Engineer: What surface of the target does the binder cover?

Analyst: A mostly helical patch on an HPF/RaiA family ribosome-associated protein from Variovorax. The binder is a nanobody, and all structures and outcomes here are model predictions, with nothing measured in an experiment.

Engineer: Here are the sequences, numbered sequentially along each chain rather than by an antibody scheme.

Target: MEIHINTGNGMENKTTLETWADSEIRRTLGRFSDDVHRIEVHLSDENSGKGGADDKRCVIEAHVTQLPAVAVTHQASSVDEAFRGAESKARRALDSLLGKHKEHRDHTSIRTQPEVLED

Starting nanobody: QVQLVESGGGLVQAGGSLRLSCAASGSVSSIGGMGWYRQAPGKQRDFLAVILDTGSTGYADSVKGRFTISRDNAKNTAYLQMNSLKVEDTAVYYCAAIRRGSPYPGYWGQGTQVTVSS

How do they meet?

Analyst: The binder's framework Phe47 rests on target Thr15. In CDR2, Val50 and Leu52 lie against target Thr19, and Thr54 hydrogen-bonds to target Ser23. In CDR3, the backbones of Gly101 and Ser102 hydrogen-bond to target Arg84 and Trp20 respectively, while Pro103 nestles against target Leu17, Trp20 and Asp80.

Engineer: The first trial is Leu52→Glu + Thr54→Asn, in the binder's CDR2. What happens?

Analyst: The modelled interaction gets much weaker. No reliable pose emerges to compare with the old contacts at target Thr19 and Ser23. Burying a charge where leucine sat could be costly, but either replacement may be responsible.

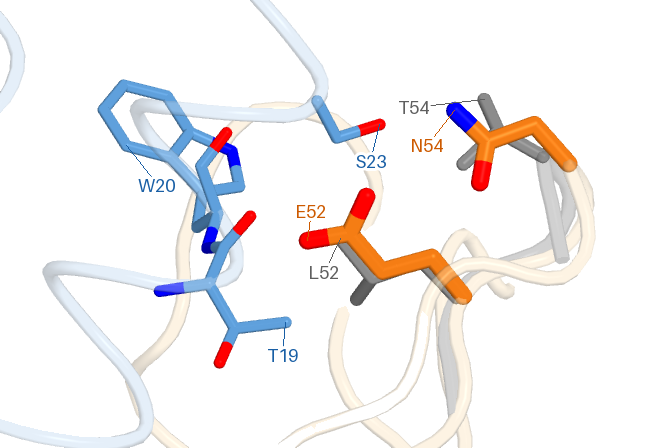
Leu52→Glu + Thr54→Asn laid onto the earlier design's pose near target Thr19, Trp20 and Ser23, with old side chains gray, new ones orange and target residues blue. Throughout, dashed lines are the polar contacts of just the one model drawn; only those that persist from model to model count as bonds in the text.

Engineer: What about Ser102→Phe in CDR3?

Analyst: It is predicted to improve binding, and becomes the best design so far. The backbone bond to target Trp20 stays, and the ring adds packing against target Asp80, probably covering surface that serine is too small to reach. Binder Tyr104 also gains a hydrogen bond to that aspartate.

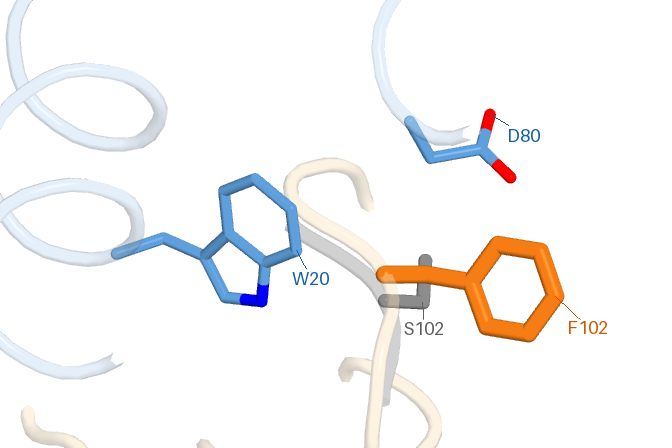
Ser102→Phe with target Trp20 and Asp80.

Engineer: With Phe102 in place, how does Pro103→Leu + Tyr104→Ser fare?

Analyst: By the model, it is far less likely to bind. Proline was lodged against target Leu17, Trp20 and Asp80, while tyrosine lay on target Val79 and Asp80 and hydrogen-bonded to the latter. The variant has no dependable pose. Losing either ring could unsettle the loop, and this trial cannot separate the two.

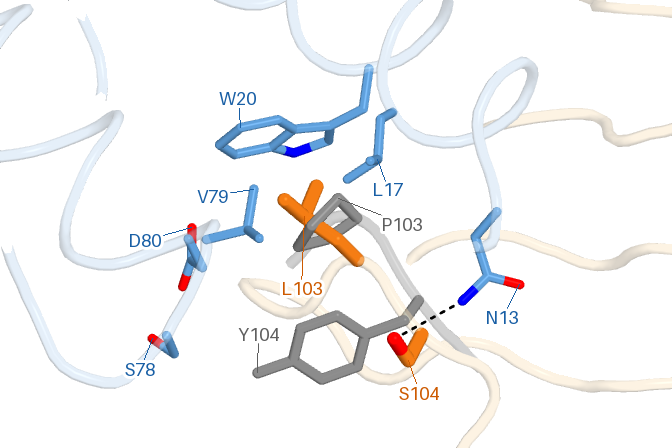
Pro103→Leu + Tyr104→Ser with target Leu17, Trp20, Val79 and Asp80.

Engineer: And Tyr104→Glu + Gly106→Ser, also in CDR3?

Analyst: That pair is predicted to impair binding severely. Glutamate only grazes target Val79, giving up tyrosine's packing and its bond to target Asp80, whose charge may repel it. Binder position 106 has no lasting contact before or after, though removing glycine could alter the loop. New contacts from binder Tyr37 to target Asn13 and binder Pro103 to target Val79 apparently do not compensate.

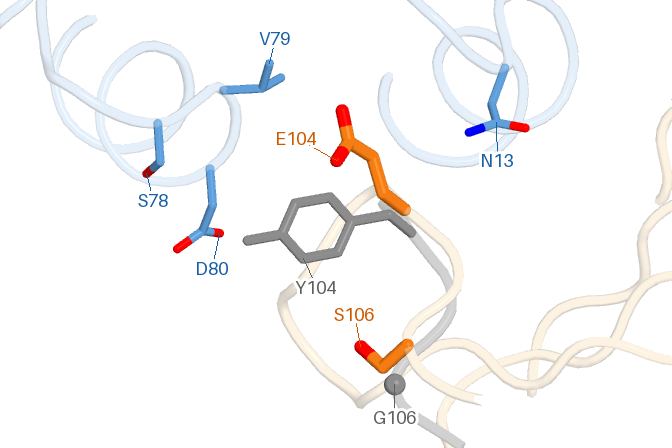
Tyr104→Glu + Gly106→Ser with target Asn13, Val79 and Asp80.

Engineer: What comes of Thr54→Asp + Pro105→Val, one in each loop?

Analyst: The modelled interaction gets stronger, so both carry forward. Aspartate keeps the hydrogen bond to target Ser23 and adds a salt bridge to target Arg26. Neither residue at binder position 105 touches the target consistently, and binder Tyr104 loses its bond to target Asp80. The charge pairing is a plausible explanation, but an effect of valine on the loop cannot be excluded.

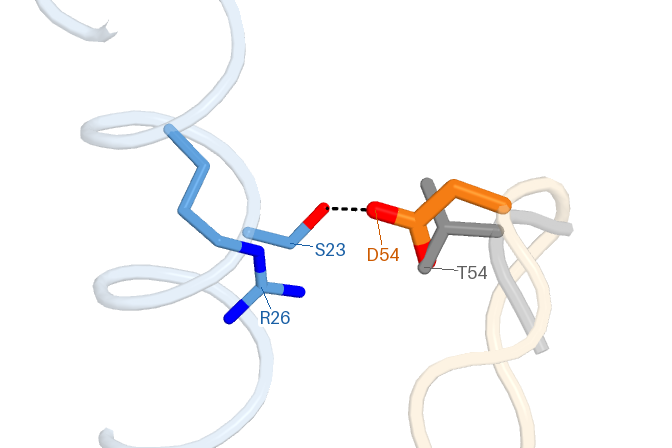
Thr54→Asp with target Ser23 and Arg26.

Engineer: Next is Ser56→Asn in CDR2.

Analyst: This design is more likely to bind, by the model, and takes over as the best design so far. Serine hydrogen-bonded to target Arg26. Asparagine instead sits against target Thr19 and bonds to its backbone, as well as to target Asp22 and Ser23. Its amide both donates and accepts hydrogen bonds, which seems to suit this polar stretch of helix. Binder Tyr104 also regains its bond to target Asp80, packs against target Val79 and bonds to that valine's backbone.

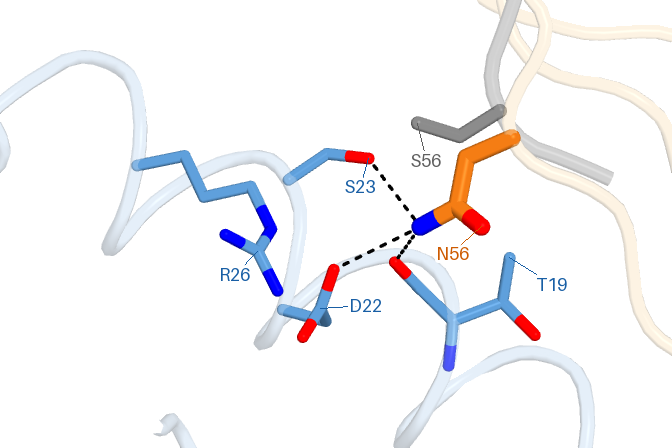
Ser56→Asn with target Thr19, Asp22, Ser23 and Arg26.

Engineer: How about Thr57→Leu in CDR2 with Pro103→Trp in CDR3?

Analyst: Predicted binding is heavily impaired. Binder position 57 only brushes target Thr19 either way. Tryptophan keeps proline's partners and reaches target Val79 too, but binder Phe102 comes off target Asp80, and binder Tyr104 loses its hold on target Val79. The bulky ring may displace its neighbours, although leucine's share is unknown.

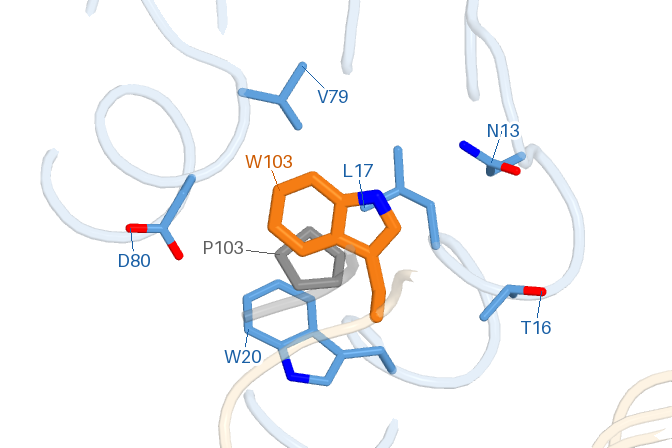
Pro103→Trp with target Leu17, Trp20, Val79 and Asp80.

Engineer: What does Gly101→Asn do in CDR3?

Analyst: It makes the modelled interaction weaker. The backbone bond to target Arg84 survives, but binder Phe102 loses its backbone bond to target Trp20, and binder Tyr104 its bond to the backbone of target Val79. Glycine allows backbone angles that other residues find costly, so this loop may depend on that freedom.

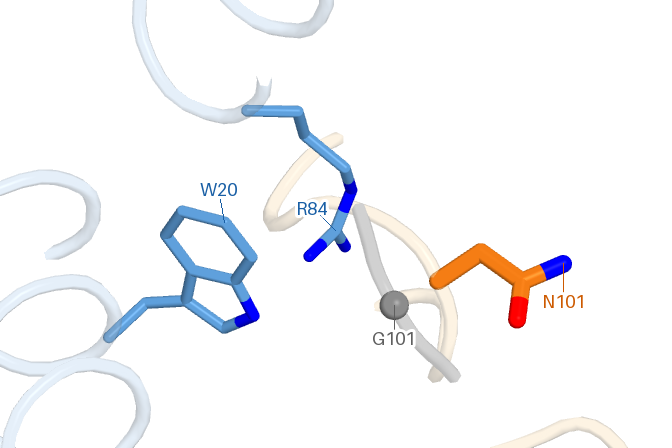
Gly101→Asn with target Trp20 and Arg84.

Engineer: And Asn56→Thr + Phe102→Ser, across both loops?

Analyst: The model makes this one much less likely to bind. Threonine still lies against target Thr19 but makes none of asparagine's hydrogen bonds. Serine retains the backbone bond to target Trp20 without covering target Asp80, and binder Tyr104 lets go of target Val79. Both losses probably matter, given the earlier single replacements at these positions.

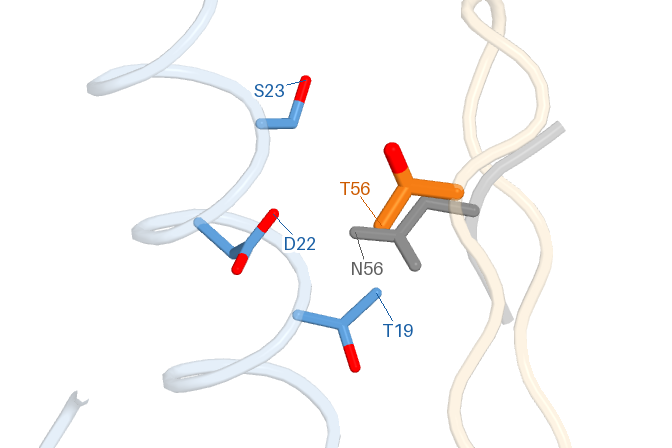
Asn56→Thr with target Thr19, Asp22 and Ser23.

Engineer: What about Tyr59→Leu, at the end of CDR2?

Analyst: The modelled interaction is essentially unchanged, and Tyr59 stays. Both side chains merely skim target Thr15, which suggests that this peripheral position has little need for an aromatic ring.

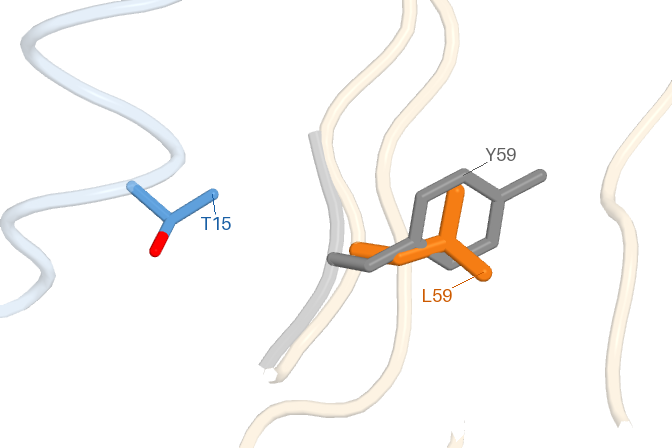
Tyr59→Leu with target Thr15.

Engineer: And Ile98→Asn, early in CDR3?

Analyst: It is predicted to impair binding greatly. Direct contacts do not explain this, since either residue hardly meets target Thr16. Elsewhere, binder Leu52 loses the packing it has by now on target Trp20, and binder Tyr104 loses its packing on target Val79 and its bond to target Asp80. Isoleucine may support the loops in a way that a polar amide cannot.

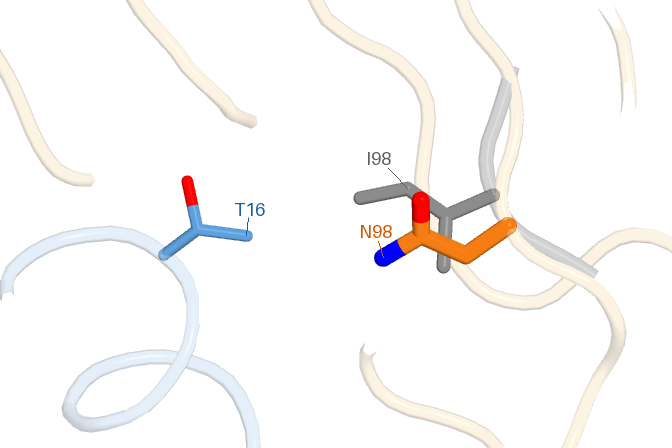
Ile98→Asn with target Thr16.

Engineer: What happens with Pro103→Leu alone?

Analyst: The design becomes far less likely to bind, by the model. Proline's fit against target Leu17, Trp20 and Asp80 gives way to no trustworthy pose, even with binder Tyr104 retained. Leucine is hydrophobic too, so proline's compact shape and restricted backbone are probably what count.

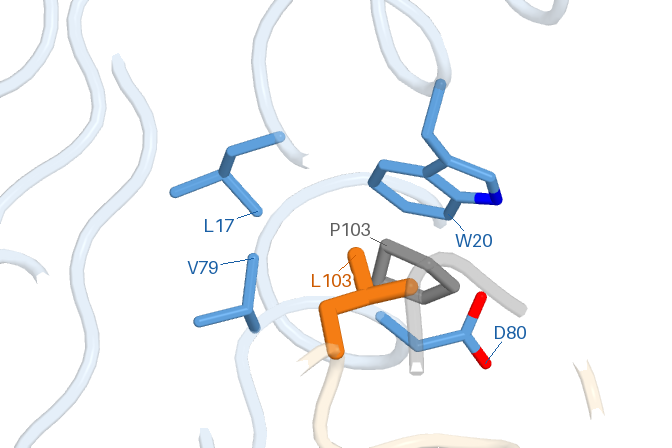
Pro103→Leu with target Leu17, Trp20, Val79 and Asp80.

Engineer: How does Phe102→Tyr compare?

Analyst: Predicted binding stays about level, so Phe102 remains. Tyrosine makes the same backbone bond to target Trp20 and lies on target Asp80 in the same way. The ring appears to do the work, with the hydroxyl adding no new contact.

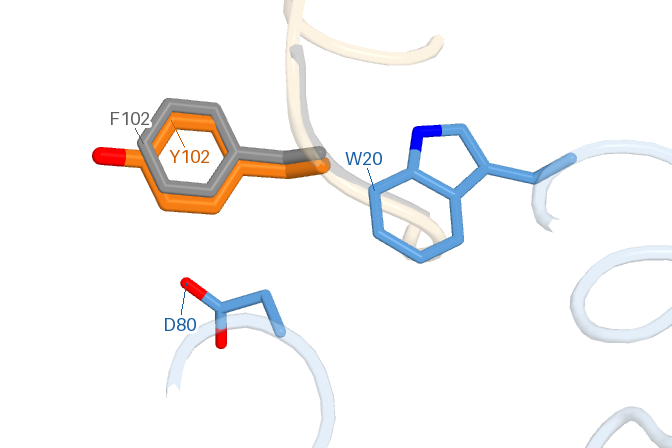
Phe102→Tyr with target Trp20 and Asp80.

Engineer: Back in CDR2, what about Leu52→Ile?

Analyst: It is about as likely to bind, by the model, and leucine is kept. Isoleucine preserves the packing on target Thr19 and Trp20 and extends it to target Ser23, while binder Pro103 loses touch with target Asp80. Either aliphatic shape seems to fit.

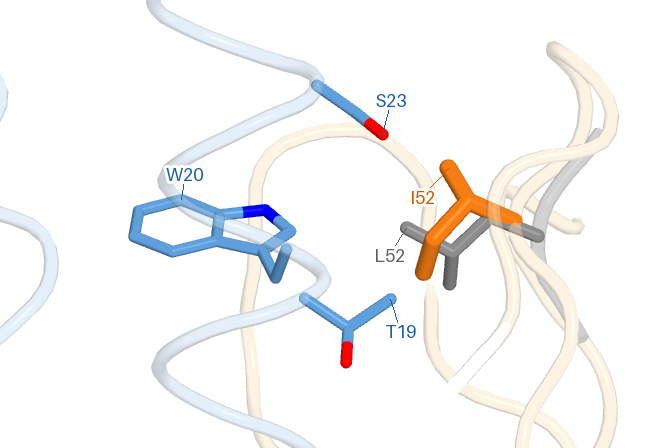
Leu52→Ile with target Thr19, Trp20 and Ser23.

Engineer: And Leu52→Tyr?

Analyst: Here the modelled interaction gets far weaker. Tyrosine still lies against target Thr19 and Trp20 and even adds a hydrogen bond to the backbone of target Thr16, so the contacts do not account for the drop. The ring may be too large for a space that suits leucine and isoleucine.

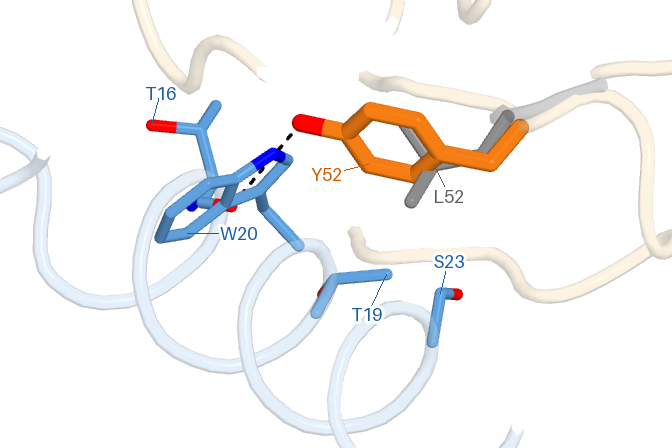
Leu52→Tyr with target Thr16, Thr19, Trp20 and Ser23.

Engineer: What does Pro103→His do in CDR3?

Analyst: The replacement is predicted to impair binding. Histidine keeps the packing on target Leu17, Trp20 and Asp80, and bonds to that aspartate through both backbone and side chain. However, binder Tyr104 loses its hydrogen bonds to target Val79 and Asp80 and its packing on the valine. Histidine seems to gain contacts at its neighbour's expense, again suggesting that proline sets the loop's shape.

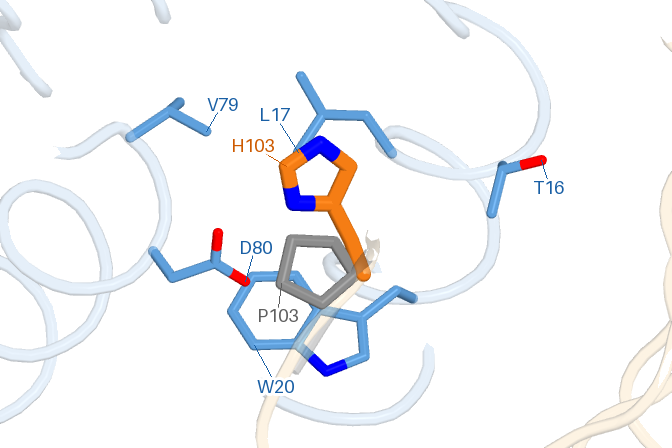
Pro103→His with target Leu17, Trp20, Val79 and Asp80.

Engineer: Which design is best overall?

Analyst: The one carrying Thr54→Asp + Ser56→Asn + Ser102→Phe + Pro105→Val. Its modelled interaction is much stronger than the starting design's, and its interface is predicted with confidence.

Final nanobody: QVQLVESGGGLVQAGGSLRLSCAASGSVSSIGGMGWYRQAPGKQRDFLAVILDDGNTGYADSVKGRFTISRDNAKNTAYLQMNSLKVEDTAVYYCAAIRRGFPYVGYWGQGTQVTVSS

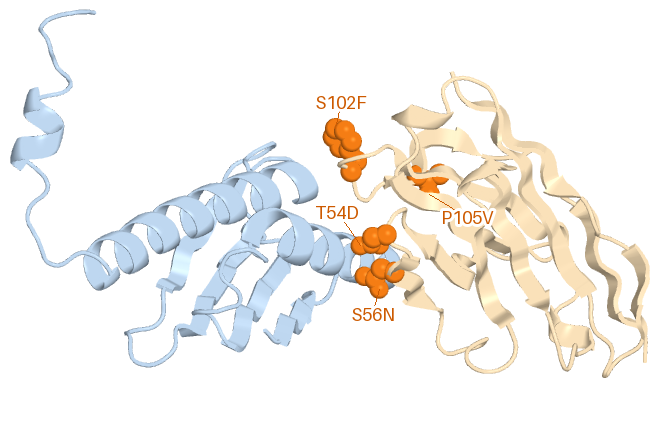
The whole final complex, with the target pale blue, the binder pale orange and the side chains that differ from the start as orange spheres.

Engineer: So what does this target want from a binder?

Analyst: In CDR2, the predictions favor a medium aliphatic residue at 52, leucine or isoleucine, against target Thr19 and Trp20, and asparagine at 56 to bond with target Thr19, Asp22 and Ser23. Asp54 bonds to target Ser23, but its own benefit is uncertain: it arrives with Val105, and its salt bridge to target Arg26 is absent from the final model. Binder Phe47 and Val50, never varied, cover target Thr15, Thr16 and Thr19.

In CDR3, they favor glycine at 101 beside target Arg84, phenylalanine or tyrosine at 102 over target Asp80, and proline at 103 against target Leu17, Trp20 and Asp80. Tyr104, spanning target Val79 and Asp80, looks worth keeping, though it is only replaced in pairs. So does Ile98, despite its minimal contact.

The predictions argue against tyrosine at binder position 52, asparagine at 98 or 101, and larger residues at 103, and less firmly against glutamate at 52 or 104. Above all, they discourage buying an extra contact with a side chain that disturbs its neighbours.